The target is an archaeal nicotinamide-nucleotide adenylyltransferase.

Target sequence: MSGGLFIGRFQPFHLGHLEAVKFILSKEPAVIIAVGSAQYSHTPENPFTAGERVEIIQRTLRGSGIDLTRCSIIPVPDIGEHRLWVSRVISFCPPFKKVYSNNGLVKILFEEAGFDVEPVPFFNRQVYVATEIRKMMATGGGWRTLLHPSAVEYLESIDCERRLAIIMKEAGPDR

Starting binder: MSIFQELVEKLTKKELQDFFARLTLLAWRGGIIDSSTAEDYQEIIGYFFNHWDEGSREFLKELFR

The predicted pose of the binder on its target:
Amino acid sequence: MSGGLFIGRFQPFHLGHLEAVKFILSKEPAVIIAVGSAQYSHTPENPFTAGERVEIIQRTLRGSGIDLTRCSIIPVPDIGEHRLWVSRVISFCPPFKKVYSNNGLVKILFEEAGFDVEPVPFFNRQVYVATEIRKMMATGGGWRTLLHPSAVEYLESIDCERRLAIIMKEAGPDR
Amino acid sequence: MSIFQELVEKLTKKELQDFFARLTLLAWRGGIIDSSTAEDYQEIIGYFFNHWDEGSREFLKELFR
Repeated sequence: MSGGLFIGRFQPFHLGHLEAVKFILSKEPAVIIAVGSAQYSHTPENPFTAGERVEIIQRTLRGSGIDLTRCSIIPVPDIGEHRLWVSRVISFCPPFKKVYSNNGLVKILFEEAGFDVEPVPFFNRQVYVATEIRKMMATGGGWRTLLHPSAVEYLESIDCERRLAIIMKEAGPDR
Repeated sequence: MSIFQELVEKLTKKELQDFFARLTLLAWRGGIIDSSTAEDYQEIIGYFFNHWDEGSREFLKELFR
């Protein structure tokens, strides 16, 4: 029995991602959560390691009462050639027939490879954008309400605000 | 009048979203942006088009004025 694929970098996994997982599990027996760009960390685009991202996801799912036996969390390293990216995801993951994504690149690449790609509806008026969450972390903004409390606890334990502030300062304003 | 404003006038919502996705893919293939940047751009674009309403077309035209 196959599950639906949900792929992203999850930098970090936020409540909008949680809503997407809930939606997928309402339609599929299982969800494959593929954590892309797994080899990168400590950059503005990828501040958290794959292990940290998996921990955040697990805390969010468990704290939300989701049956973790229905979830596979699989780090997938990038490959340099974009034409091989879909094949990399397929080789790392259990079988899937349907992809769930609002990402236009995911749609183009997976549809070209013959997969059905379904969009994920937004269920909240709250704006969940990982890029903005990372900026809030770097500046001491209001990022905590955009994540599950158990994930916030973990992120505080690794001093994510200091990490993001240092990373963003070193990258410079023109990035 | 910019060519971007002309496109916003003439293209459907679906065509505009596809256009932006393909521009991002082209930039990634050309080495102008890395894969992580391309994914960040697509997150913002996806959110915008999933919340498309009557004012969205005019917003895009103002943005590229």

All structures and outcomes here are computed rather than measured, with each effect reflecting how a predicted interface is rated.

What happens when the binder takes W28L and Q42I? W28 rests against the target's H82, L105 and L109, while Q42 touches its N103 and L105 and hydrogen-bonds to the G104 backbone. The variant underperforms the starting design in silico and cannot be placed reliably. Losing a broad aromatic ring, a hydrogen bond or both may be responsible.

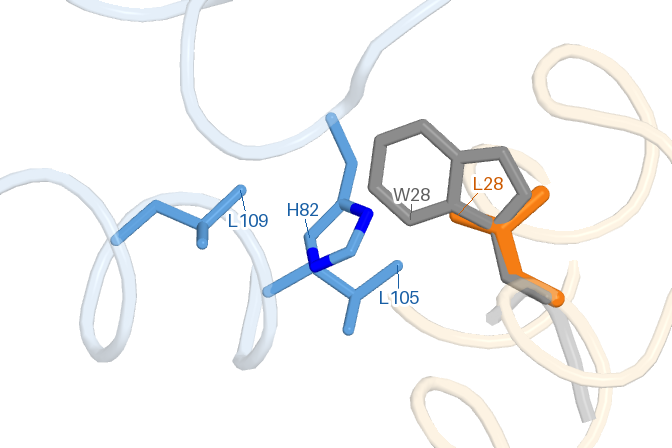
W28L is overlaid on the earlier pose near target H82, L105 and L109, with the old side chain gray, the new one orange and target residues blue. Here and below, any dashes link polar atoms that lie close in one sampled model; the description keeps to bonds found in a majority of the models.

How do A38S and D40P fare? Binder A38 grazes the target's L105, and D40 forms salt bridges with its R9 and R134 and a hydrogen bond with T131. The pair is expected to reduce affinity, and no dependable pose emerges. Proline removes the negative charge and could also distort the binder's third helix.

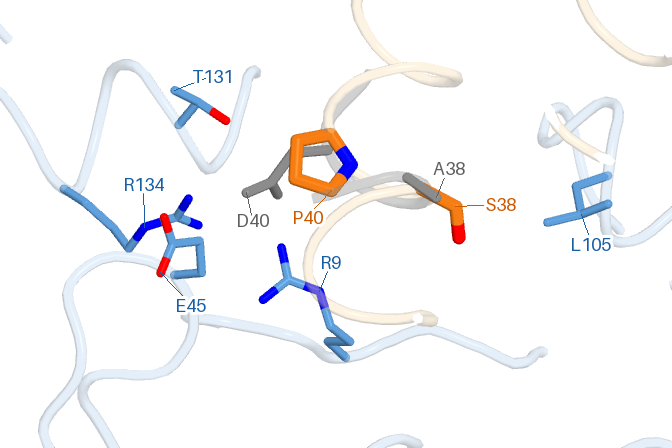
D40P and A38S are shown with target R9, L105, T131 and R134.

What about S36E, E43R and I44L? Binder S36 hydrogen-bonds to the target's R9 and N46 and touches E45. E43 lies against target V129 and A130, bonding to the latter's backbone, and I44 brushes V129. This combination underperforms in silico, with its placement uncertain. A glutamate beside target E45 could be repelled, though the charge reversal at binder position 43 is also a suspect.

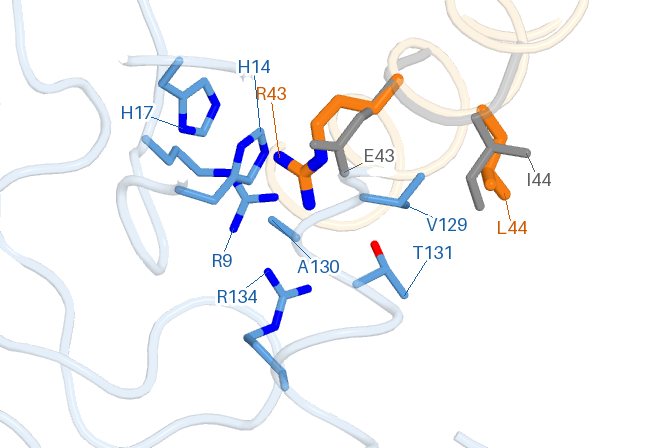
E43R and I44L are overlaid on the earlier pose near target V129, A130 and T131.

What follows from A21I and Y47I? A21, in the binder's second helix, meets the target's G104, and Y47 meets its V127. Predicted affinity is essentially unchanged, so the starting design remains the current lead. I21 still touches target G104 and I47 reaches V129, suggesting that both sites accept a branched hydrophobic side chain.

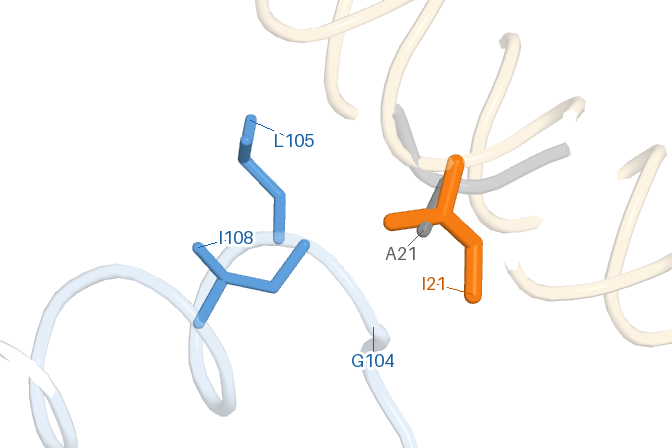
A21I is shown with target G104, L105 and I108.

How does the binder respond to S35N, D40L and Q42K? S35 hydrogen-bonds to the target's D78, D40 pairs with its R9 and R134, and Q42 sits by its N103, G104 and L105. Affinity is expected to fall, and the binder's position is unresolved. Again the aspartate facing the arginines is gone, a plausible cause that this round does not isolate.

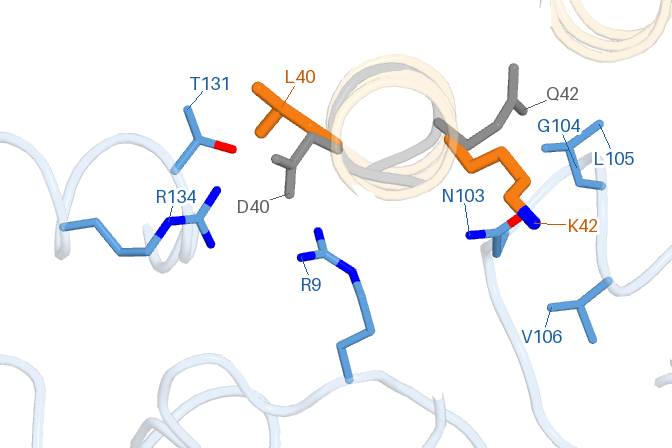
Q42K and D40L are overlaid on the earlier pose near target R9, N103, L105 and R134.

What comes of S35L and D53G? The first change replaces the serine bonded to the target's D78, and the second alters a binder loop residue with no lasting target contact. The variant outperforms the start by a wide margin in silico and becomes the current lead. L35 now lies against target W85, while binder D40 touches T131 without its hydrogen bond. Covering an aromatic surface with leucine probably helps, although the loop glycine may contribute too.

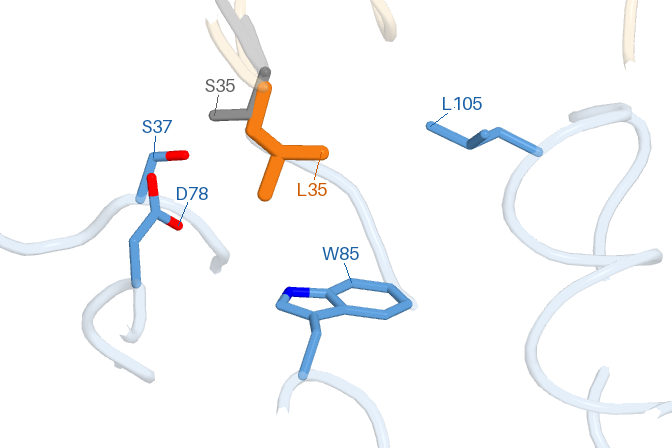
S35L is shown with target D78, W85 and L105.

Where do S36A and N50E take this design? Binder S36 hydrogen-bonds to the target's R9, S37 and N46, and N50 rests on its F122. The changes are expected to reduce affinity sharply. A36 keeps the backbone bond to target R9 but loses the bonds to S37 and N46, whereas E50 still meets F122. The missing serine hydroxyl is the likelier explanation.

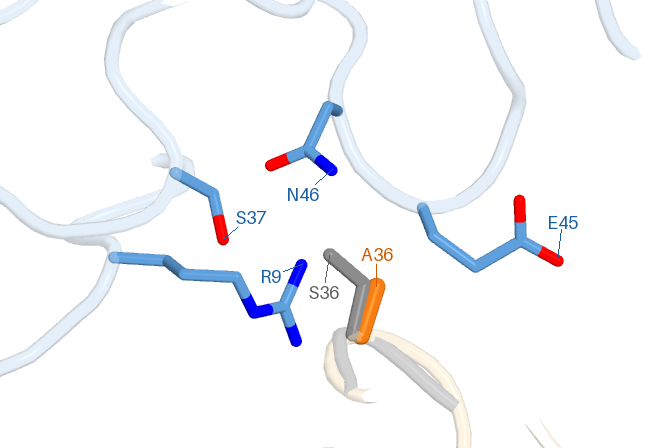
S36A is shown with target R9, S37, E45 and N46.

What is the effect of A21G, S36I and E43I? Binder A21 touches the target's G104, S36 bonds to its R9, S37 and N46, and E43 bonds to its A130 and T131. In silico the variant badly underperforms the current lead and finds no trustworthy pose. Isoleucine cannot supply either polar side chain's hydrogen bonds, and glycine may loosen the second helix.

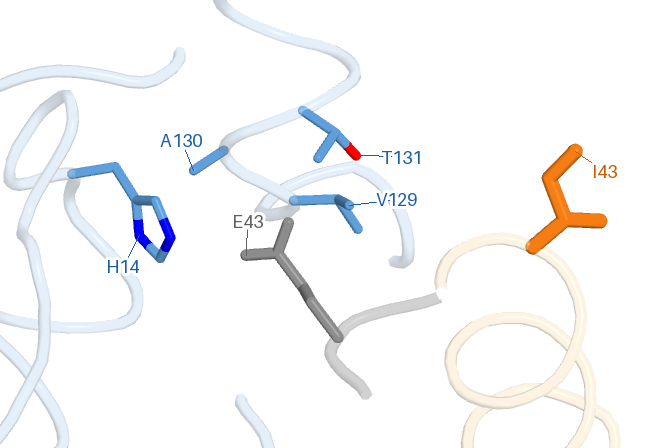
E43I is overlaid on the earlier pose near target V129, A130 and T131.

How do R22S and N50L compare? Binder R22 lies along the target's I108, and N50 against its F122. A large reduction in affinity is expected. S22 only skims target I108, and binder W28 loses touch with L105, while L50 keeps F122 and adds a backbone bond to R125. The arginine's long nonpolar stem may matter, but the contacts do not clearly explain so large a drop.

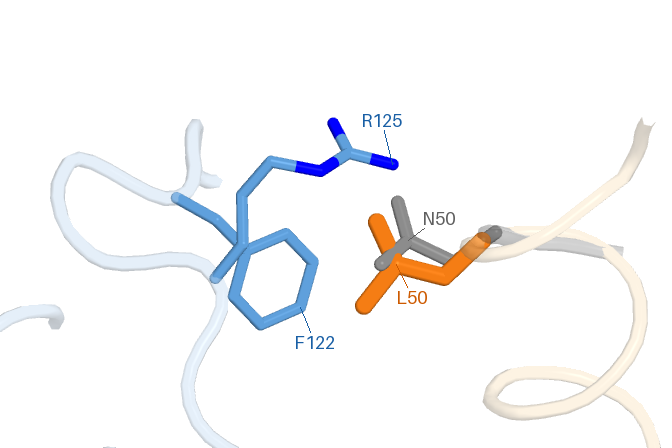
N50L is shown with target F122 and R125.

What do R22Y and S36E do together? They replace the binder arginine against the target's I108 and the serine bonded to its R9, S37 and N46. The variant underperforms heavily in silico, with no reliable placement. Glutamate may be too long and too negative for the site beside target E45, though the tyrosine could share the blame.

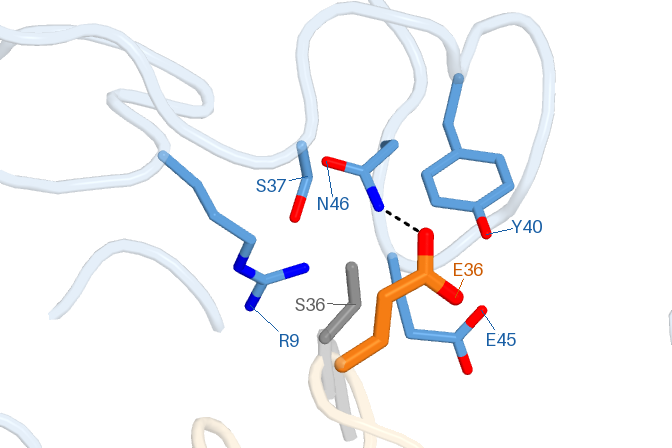
S36E is shown with target R9, S37, E45 and N46.

What results from L25V, Q42S and N50E? Binder L25 contacts the target's L105 and L109, Q42 its N103, and N50 its F122. The set is expected to enhance affinity, and all three changes enter the current lead. V25 meets target L105 and I108, S42 lightly touches N103 through L105, and E50 stays on F122. Binder L35 also reaches target L105, and E39 gains a backbone bond to N103. Smaller side chains may let the helices settle more snugly. The presence of N50E here further implicates S36A in the earlier loss.

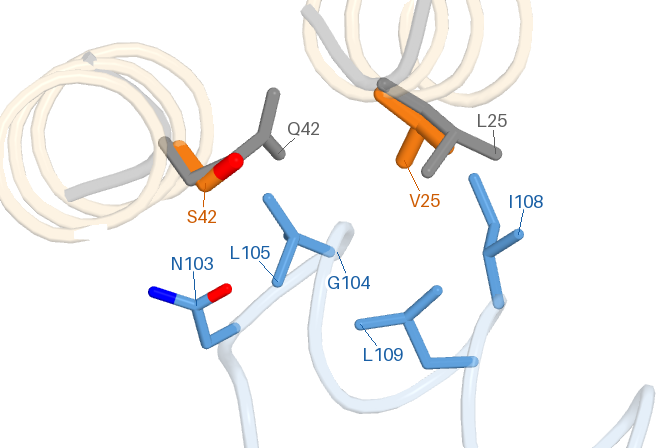
L25V and Q42S are shown with target N103, G104, L105, I108 and L109.

What about E39F, E43D and G46A, all in the binder's third helix? E39 forms a salt bridge with the target's R9, E43 contacts its V129 and A130, and G46 has no consistent partner. This variant outperforms the current lead in silico and replaces it. F39 gives up the salt bridge but nestles among target R9, W85, N103, L105 and V106, keeping the backbone bond to N103. D43 hydrogen-bonds to target N103, and A46 touches N102. Filling a largely hydrophobic pocket is an appealing explanation, though the credit cannot be divided.

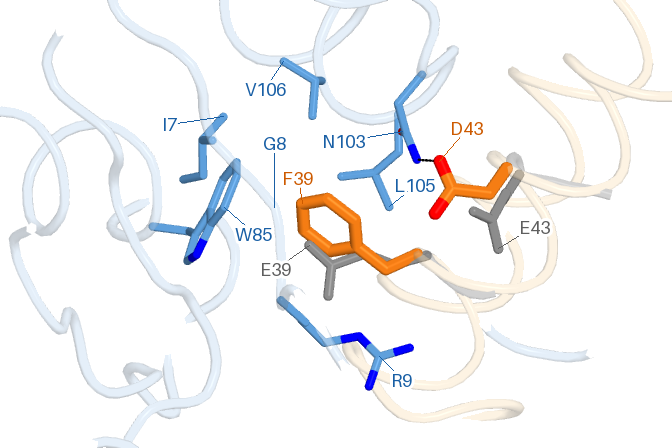
E39F and E43D are shown with target R9, W85, N103, L105 and V106.

How do A21L, A38M and D40Y play out? The binder's alanines sit by the target's G104 and L105 respectively, and D40 pairs with its R9 and R134. Expected affinity drops steeply. L21 spreads over target G104, L105 and I108, and M38 meets L105, but Y40 has no stable partner and the binder shifts. The lost salt bridges, perhaps with crowding around target L105, appear to outweigh the added hydrophobic contact.

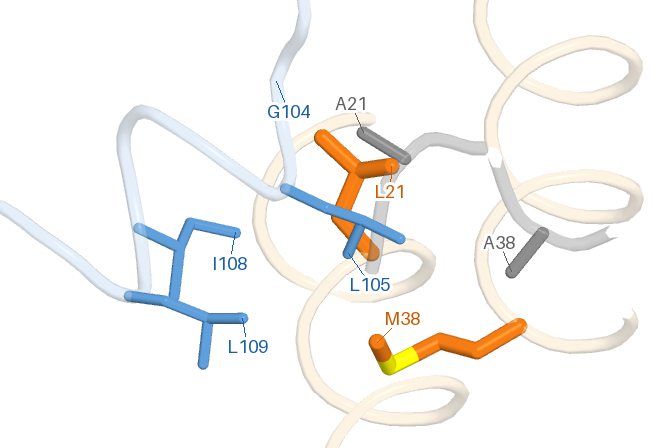
A21L and A38M are shown with target G104, L105 and I108.

What happens with S36M, Y47L and E50V? Binder S36 bonds to the target's R9, S37 and N46, Y47 now rests on its V129, and E50 on its F122. The variant underperforms in silico. M36 touches target R9 and E45 without hydrogen bonds, L47 makes only glancing contact, and V50 retains F122. Binder D40 also loses its bridge to target R134, so a disturbed polar network is a likely cause.

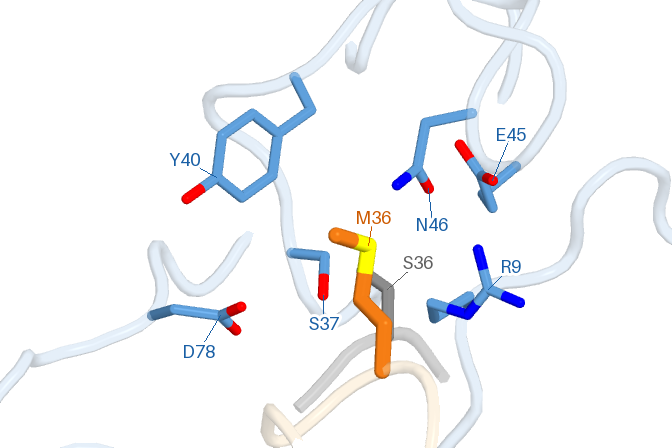
S36M is shown with target R9, S37, E45 and N46.

How does the current lead take L35Y and D40P? Binder L35 covers the target's W85 and L105, while D40 bridges to its R9 and R134. The pair is expected to reduce affinity greatly. Y35 meets target D78 and W85, and P40 touches R9 with no salt bridge. Binder S36 also loses its bonds to target R9 and N46, suggesting that the proline, the bulkier ring or both unsettle this stretch of helix.

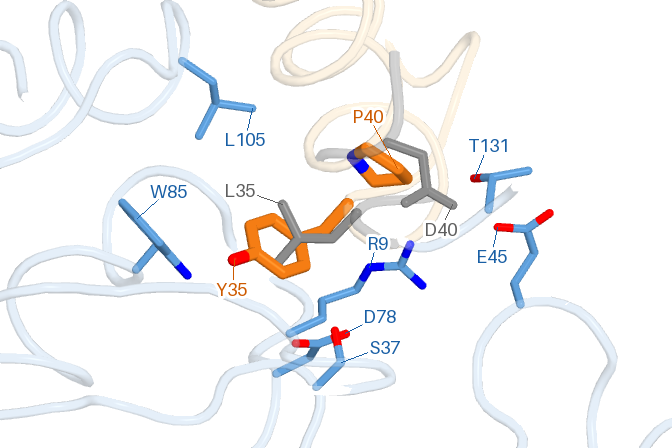
L35Y and D40P are shown with target R9, D78, W85, L105 and T131.

What do R29G, F39M and E50V bring? Binder R29 touches the target's H82 and pairs with its E112, F39 fills the pocket by W85, and E50 meets F122. In silico, the variant underperforms the current lead. G29 scarcely reaches target H82, although binder R22 takes over the E112 bridge. M39 keeps target N103 and V106 but loses R9, W85 and L105, while V50 stays on F122. A less fully occupied pocket and a helix-weakening glycine could both contribute.

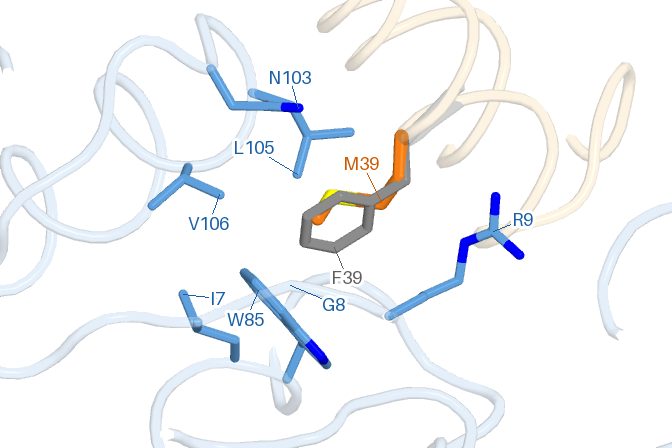
F39M is shown with target R9, W85, N103, L105 and V106.

What is the effect of K13R and A21N? Binder K13 has no regular target contact, and A21 touches the target's G104. Expected affinity stays about level, and the current lead stands. R13 likewise finds no partner and N21 still meets target G104, though binder A46 loses N102. Position 21 seems to accept polar as well as nonpolar side chains.

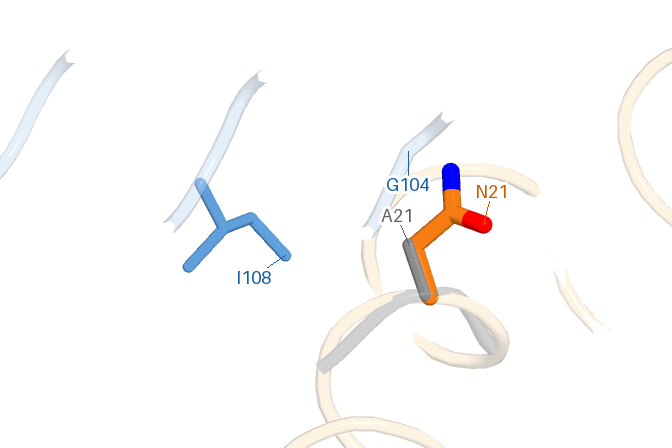
A21N is shown with target G104 and I108.

The best design comes from round twelve and carries L25V, L35 in place of serine, E39F, Q42S, E43D, G46A, N50E and D53G. It far outperforms the start in silico, with a confidently predicted interface.

Final binder: MSIFQELVEKLTKKELQDFFARLTVLAWRGGIIDLSTAFDYSDIIAYFFEHWGEGSREFLKELFR

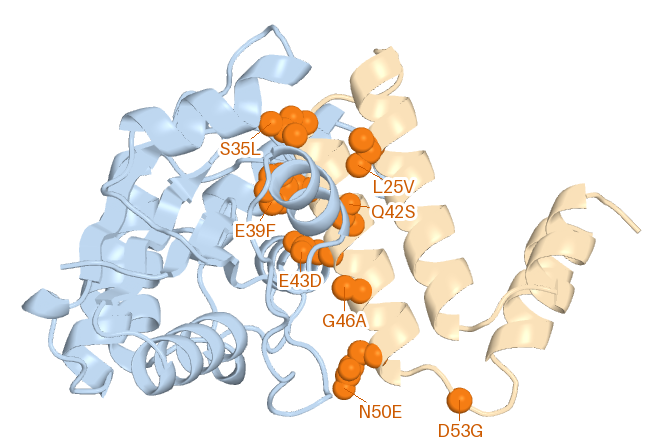
The final complex shows the target in pale blue, the binder in pale orange and the side chains that differ from the start as orange spheres.

For this target, the predictions favor hydrophobic coverage of W85, L105, V106, I108 and L109, supplied by the binder's V25, W28, L35 and F39. Binder R22 adds a long side chain against target I108, and R29 a positive charge facing E112. Beside that patch, they favor a small hydrogen-bonding serine at binder position 36, for target R9, S37 and N46, and a negative aspartate at 40, for target R9 and R134. Every variant replacing either residue underperforms in silico, though always alongside other changes.

Further along the binder, the favored combination has a small S42, a short polar D43 for target N103, and A46 near target N102, with Y47, E50 and H51 meeting target V129, F122 and R125 respectively. Binder positions 21 and 47 appear more forgiving. The predictions argue against bulk or loss of the hydroxyl at 36, proline or hydrophobic residues at 40 and, more tentatively, giving up the aromatic rings at 28 and 39 or the arginines at 22 and 29.